Mutating a helical minibinder against a Clostridium botulinum acyl carrier-related protein

The binder covers a mostly helical surface of its target, the peptide maturation system acyl carrier-related protein of Clostridium botulinum, where nonpolar side chains lie among charged ones. Every structure and outcome here comes from prediction rather than measurement.

Target sequence: MINNNSVQRKLNDIFNRIFDINLNSINEELFERSLLGDFFCFEPIDLVCLYMEVEKIFNISIPQEYVVENRFNTINDIKEIIIIQLGQEEAIIS

Starting binder, 75 residues: SEEAIRAAPRKLDRLLLALVEAMAPPGSGPEVQLRILEELYDQAIARYRKEPDSPLARSMVRHAERAREEVRRAQ

Structure prediction before any mutation:
Amino acid sequence: MINNNSVQRKLNDIFNRIFDINLNSINEELFERSLLGDFFCFEPIDLVCLYMEVEKIFNISIPQEYVVENRFNTINDIKEIIIIQLGQEEAIIS
Amino acid sequence: SEEAIRAAPRKLDRLLLALVEAMAPPGSGPEVQLRILEELYDQAIARYRKEPDSPLARSMVRHAERAREEVRRAQ
């Protein structure tokens, strides 16, 4: 069962494992900053890799166009997408 | 799911092609687009090699290496 705290924990594990970023050690105001911006300095390929890891770890589907349409661009964007998709997956299974 | 894992190479290809279209300057010809695509596959390979214990990551490296070679031959 996945909830908001579990989403944050799993997402932190992805960021830590793949990008060496500890989400617990940064100011939560930065969760609204663009990952491509000057604090996180992601390259576009990093968003693609992050997208694929999120789909895998959470076992969800995220529309692929979100990556190029700036809808998968902040940590808060990603958290919201995960929560929405998990809710939809849960409703279908029920 | 296993089917999502099996679909991962094609998802990568489609995402990288979409990314080339977004990154290339307007009016760019195929030479510029293929160079960007080759670089994106290079970056994908480097990224997935960081997870050598992941069977998916190893499969993605093998796939991306083959795709990069095809891009190089197209140039």

Initially, binder helix 1 lays Leu12, Leu15, Leu16, Leu19 and Met23 across a patch that includes target Pro44, Val48, Tyr51 and Met52. Helix 2 meets target Ile45, Asp46 and Cys49, while helix 3 reaches target Met52 and Lys56. Each step mutates the best binder so far, called the reference. Residues belong to the binder unless assigned to the target.

Step 1. With R14Y and Y48I, predicted affinity falls below that of the starting design. Tyr14 rests against target Gln64, where arginine makes a hydrogen bond, and the shorter Ile48 loses tyrosine's contact with target Cys49. Either change may outweigh the new contacts helix 1 makes with target Val67 and Val68. Neither mutation is kept.

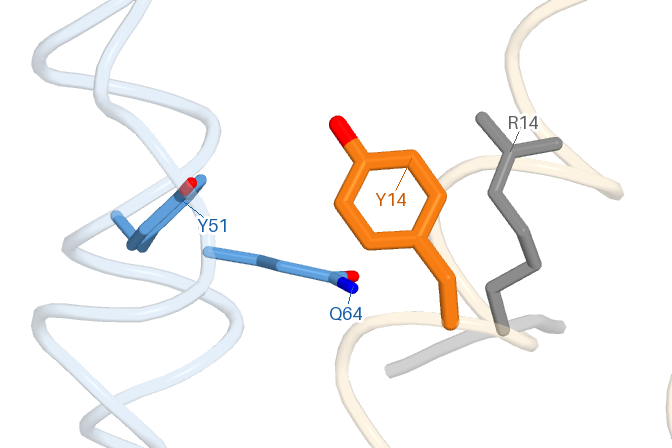
R14Y beside target Tyr51 and Gln64, with the old side chain gray, the new one orange and target residues blue. Throughout, dashed lines are the polar contacts of just the one model drawn; a bond that most other predictions lack is treated as absent in the text.

Step 2. Against the reference, K11A with E65L is predicted to bind better. Ala11 gives up a salt bridge to target Glu55 and only grazes target Met52, while position 65, in helix 3, has no lasting target contact before or after. The gain may be indirect, since Ala18 and Leu19 now meet target Val67 and Glu21 meets target Val68. This variant becomes the reference.

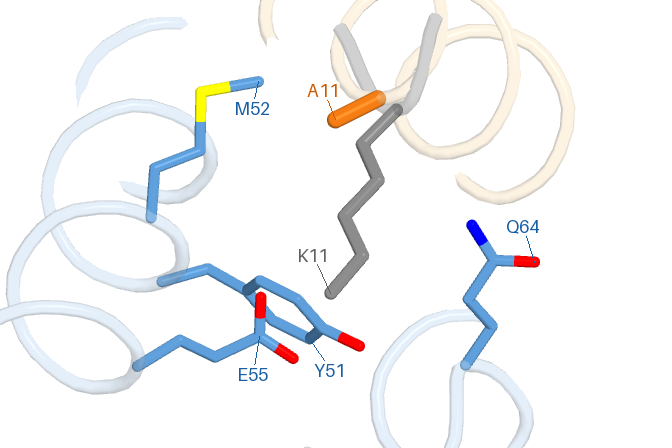
K11A beside target Tyr51, Met52, Glu55 and Gln64.

Step 3. Applying A11F, L12F, L16F and Q43W yields a far looser predicted binder, with no reliable placement on the target. Three new rings may crowd the face of helix 1 that meets target Val48 and Met52, and tryptophan may disrupt Gln43's hydrogen bond to the backbone of target Ile45. The reference stands.

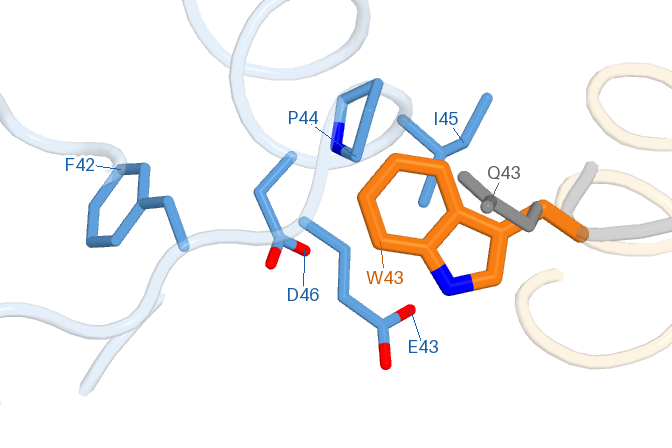
Q43W, overlaid on the earlier design's pose, near target Glu43, Pro44 and Ile45.

Step 4. L12I and A18Q are expected to impair binding severely, and are dropped. In the reference, Leu12 lies against target Met52 and Ala18 against target Val67. The variant's bound position is uncertain, but branching near the backbone at 12, or a larger polar group at 18, could spoil these nonpolar fits.

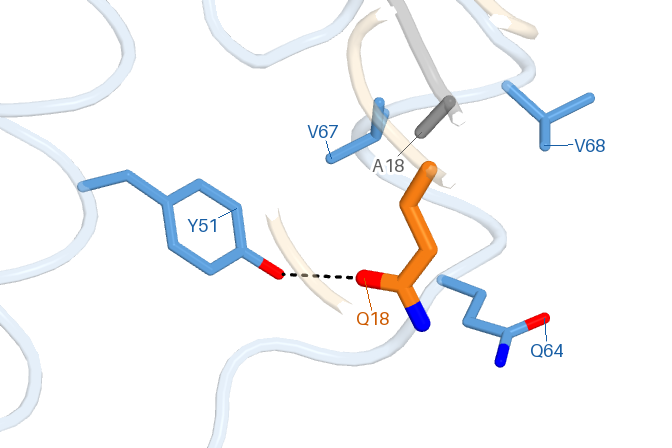
A18Q near target Gln64, Val67 and Val68.

Step 5. The effect of A11K and L16F is to reduce predicted binding sharply. Both enlarge side chains that only brush the target, Ala11 at target Met52 and Leu16 at target Ile45 and Val48. No dependable complex emerges, so contacts cannot explain the loss. The reference is unchanged.

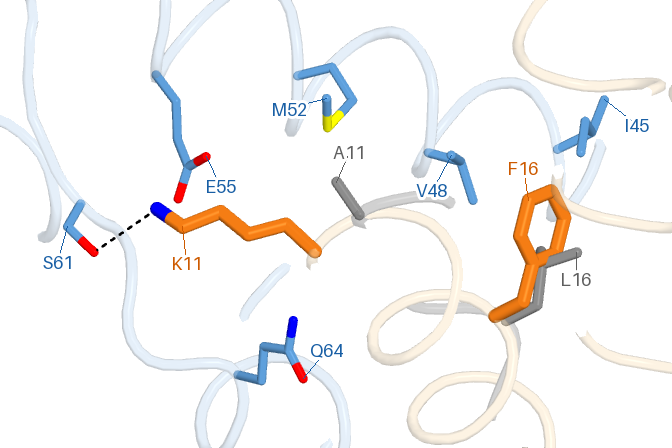
A11K and L16F with target Ile45, Val48, Met52 and Glu55.

Step 6. With P9E and Y48F, computed affinity drops far below the reference. Pro9 has no steady target partner, and Tyr48 only skims target Cys49 and Met52. Replacing proline might alter the shape of helix 1, but the variant cannot be placed with confidence and the cause stays open. It is discarded.

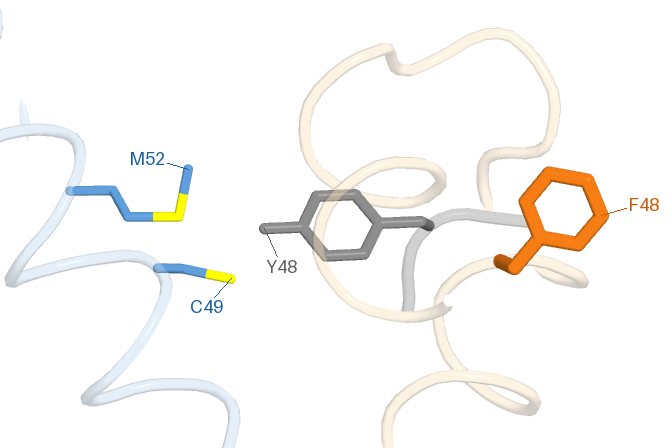
Y48F beside target Cys49 and Met52.

Step 7. Compared with the reference, the combination of A11K, L16F, E21L and Y48F is modelled as better. Lys11 lies along target Met52 and regains the salt bridge to target Glu55. Phe16 rests on target Ile45 and Val48, and Phe48 on target Cys49, firming up marginal contacts, although Leu19 leaves target Val48 and Ala44 leaves target Ile45. Leu21 offers target Val68 a nonpolar partner in place of a charged one. The other three mutations appear in the losing variants of steps 5 and 6, which suggests that E21L, or the combination itself, makes the difference. All four carry forward.

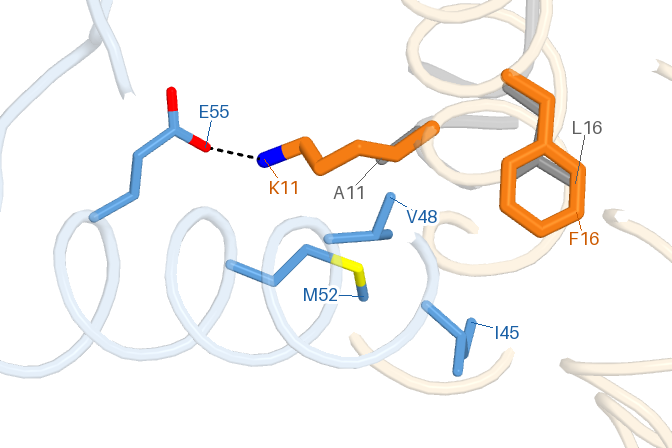
L16F and A11K with target Ile45, Val48, Met52 and Glu55.

Step 8. Introducing K11A, L15A, M23S and R47E gives a much weaker predicted binder with no well-defined complex. Alanine at 15 removes a side chain spanning target Val48, Tyr51 and Met52, and Ala11 cannot form a salt bridge. Ser23 offers target Pro44 less nonpolar surface, and Glu47 may repel target Asp46. Any of these could contribute, and none is kept.

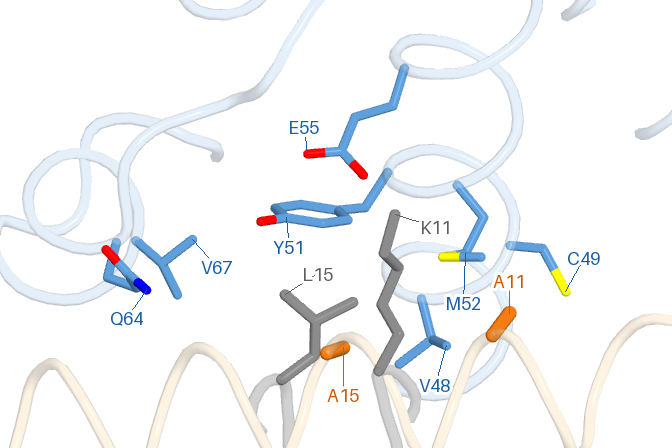
L15A and K11A facing target Val48, Tyr51, Met52 and Glu55.

Step 9. K11A, M23S, Q43E and F48Y are predicted to impair binding greatly, leaving the binder's placement unresolved. Positions 11 and 23 again shrink, Glu43 puts a charge where glutamine bonds to the backbone of target Ile45, and Tyr48 adds a hydroxyl to the ring facing target Cys49. The smaller, more polar face plausibly fits less well. The reference stays.

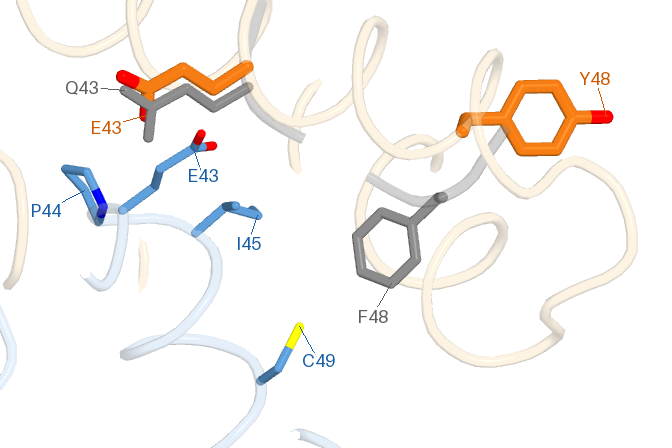
Q43E and F48Y near target Pro44, Ile45 and Cys49.

Step 10. What L15I and L40F do is cut modelled binding drastically, and no convincing complex forms. Both preserve nonpolar character, so shape is the likelier problem: isoleucine may not reproduce Leu15's reach across target Val48, Tyr51 and Met52, or phenylalanine may be too bulky where Leu40 meets target Pro44. Both leucines remain.

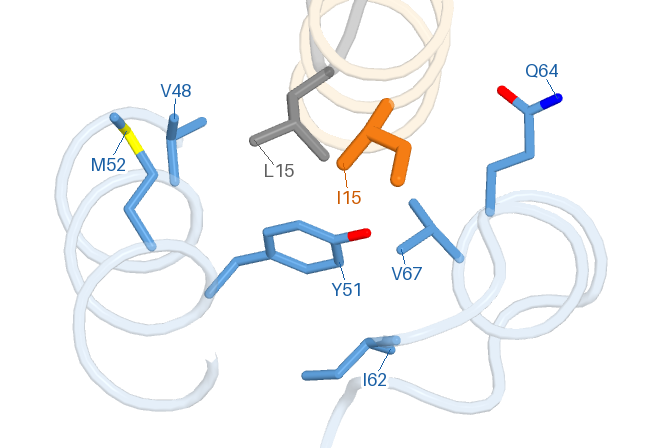
L15I among target Val48, Tyr51, Met52 and Val67.

Step 11. With A4E and M23L, predicted affinity rises above the reference. Glu4, early in helix 1, lies against target Lys56 and forms a salt bridge with it. Leu23 keeps methionine's contact with target Pro44, using a less flexible side chain that may cost less to hold in place. Their contributions are not separated, and both enter the reference.

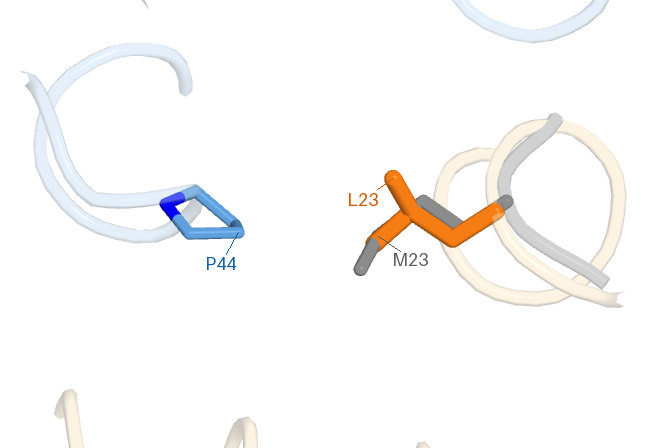
M23L beside target Pro44.

Step 12. Relative to the new reference, E4W with A22I is computed to bind worse. Trp4 touches target Met52 and Lys56 but forfeits the salt bridge. Position 22 shifts from target Val68 to the polar target Asn70, and Leu15 parts from target Met52. The added bulk may displace helix 1, and the pair is set aside.

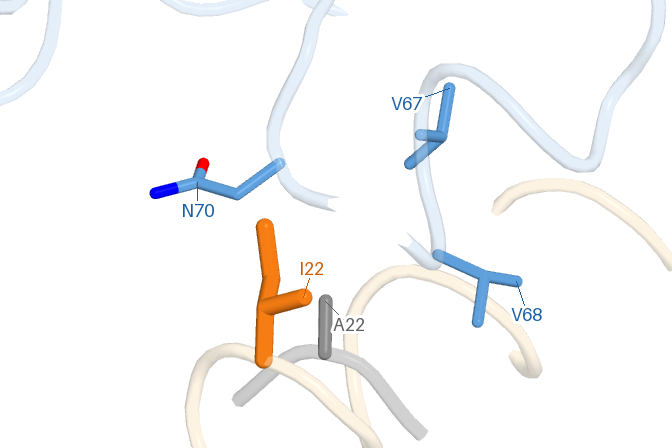
A22I near target Val67, Val68 and Asn70.

Step 13. Applying L21E, R62E, H63N and R66Q yields a far looser binder in the prediction. Glu21 still touches target Val68, but the Glu4 salt bridge disappears, and Lys11 and Leu15 both lose target Met52. Charge beside the valine is a plausible cause, consistent with step 7. The three helix 3 positions make no steady target contact, yet could act through the fold. The reference holds.

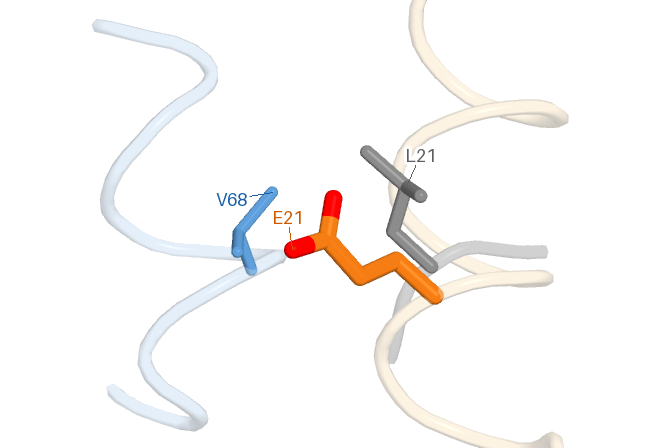
L21E beside target Val68.

Step 14. A8I, A18N, F48I and M60W are expected to weaken binding severely, and give no trustworthy complex. Positions 8 and 60 both gain bulk near target Met52, Asn18 brings an amide to where alanine meets target Val67, and Ile48 removes the ring from target Cys49. Crowding and lost nonpolar contact are both possible. All four are dropped.

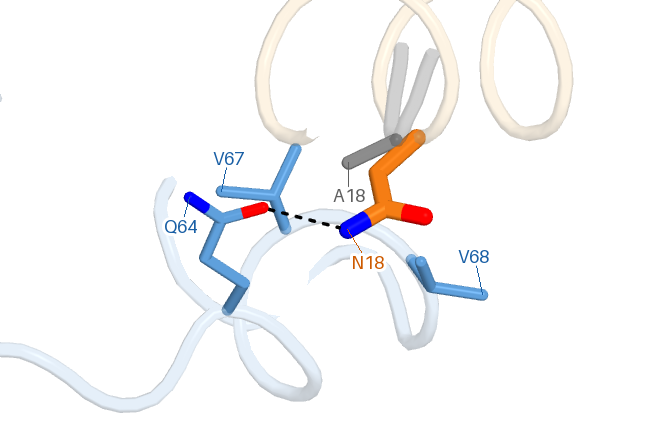
A18N near target Gln64, Val67 and Val68.

Step 15. The net effect of E4A, P9L, F16L and L65E is to leave predicted binding about where it is. Ala4 loses target Lys56, Leu16 only grazes target Ile45 and Val48, and positions 9 and 65 still lack stable target contacts. Unless the changes offset one another, Glu4 and Phe16 seem dispensable here, hinting that Leu23 matters in step 11. The reference is retained.

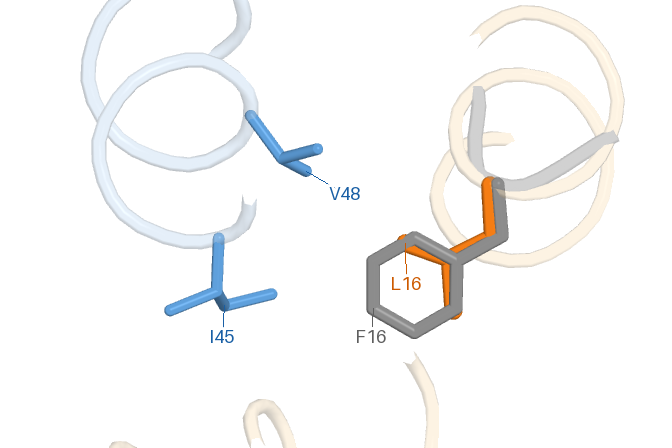
F16L beside target Ile45 and Val48.

Step 16. With A18M and R47M, modelled affinity is greatly diminished and the bound arrangement is uncertain. Methionine may not fit the space Ala18 occupies against target Val67. Arg47 lies along target Ile45 and Cys49, and replacing it removes a positive charge near target Asp46. Neither mutation is adopted.

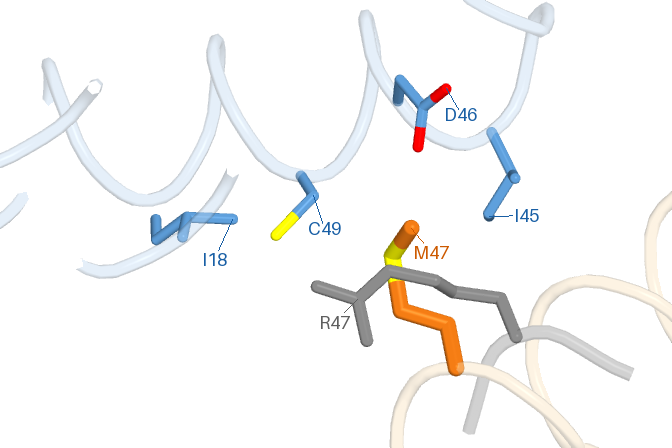
R47M near target Ile18, Ile45, Asp46 and Cys49.

Step 17. Against the reference, Q43W with R47V is predicted to be far worse, with no clear binding position. Both original residues hold helix 2 against target Ile45. Tryptophan may sacrifice the backbone hydrogen bond, while valine lacks arginine's reach and is less suited to a helix. The pair is rejected.

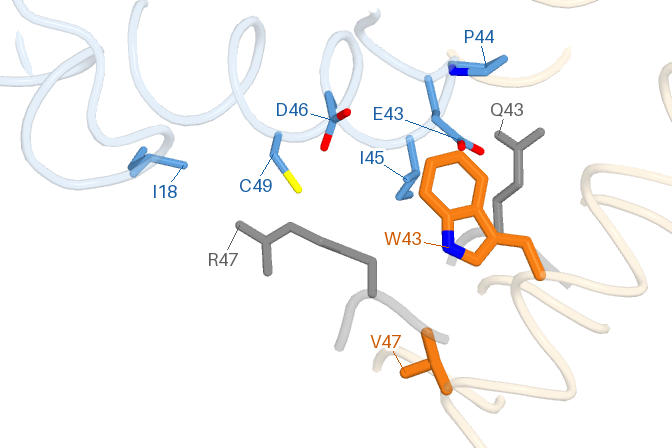
Q43W and R47V with target Pro44, Ile45, Asp46 and Cys49.

Step 18. Introducing E4K and R47H produces a much looser predicted binder. Lys4 loses contact with target Lys56, as like charges might. His47 still meets target Ile45 and Cys49 but is shorter and mostly neutral, and Phe48 loses target Cys49. Since step 15 tolerates losing the Glu4 salt bridge, repulsion at 4 or the loss of arginine is the likelier cause. Neither mutation is kept.

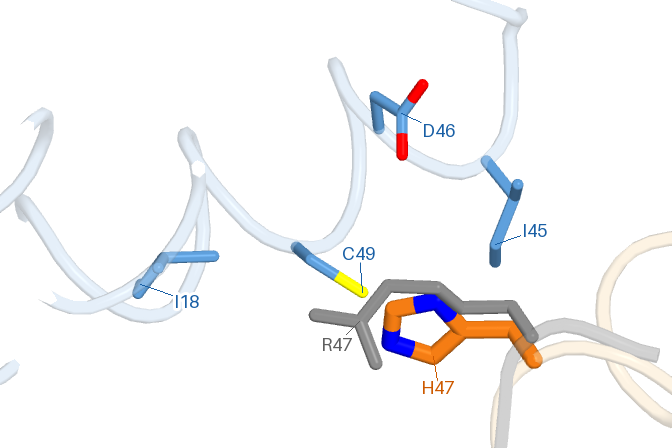
R47H near target Ile18, Ile45, Asp46 and Cys49.

The best design is the reference established in step 11, which differs from the start by A4E, L16F, E21L, M23L, Y48F and E65L. It is predicted to bind far better than the starting binder, through a confidently modelled interface.

Final sequence: SEEEIRAAPRKLDRLFLALVLALAPPGSGPEVQLRILEELYDQAIARFRKEPDSPLARSMVRHALRAREEVRRAQ

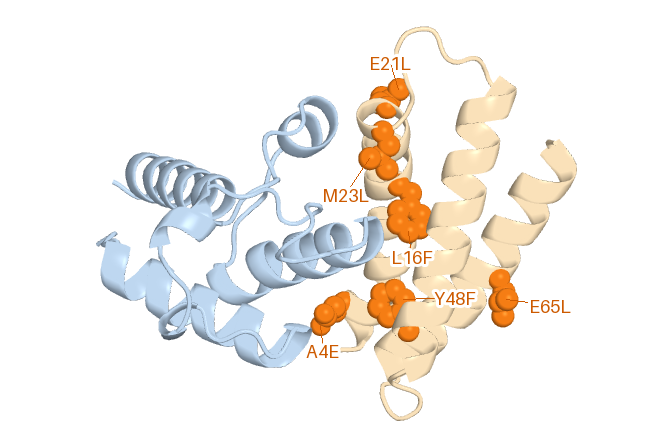
The final complex, with the target pale blue, the binder pale orange and side chains that differ from the start as orange spheres.

For this target, the predictions favor a closely fitted nonpolar face on helix 1: Leu15 across target Val48, Tyr51 and Met52, Leu19 and Leu23 on target Pro44, and Leu21 on target Val68, with small alanines at 18 and 22. On helix 2, they favor Leu40 at target Pro44, Gln43 bonded to the backbone of target Ile45, a long, positive Arg47, and an aromatic ring at 48 against target Cys49. Lys11 and Glu4 complement target Glu55 and Lys56, and Phe16 covers target Ile45 and Val48, though none of these three appears essential in every background. With the caution that mutations are always tested in groups, the predictions argue against shortening or reshaping Leu15, enlarging Ala18, placing glutamate at 21 or serine at 23, and replacing Gln43 or Arg47.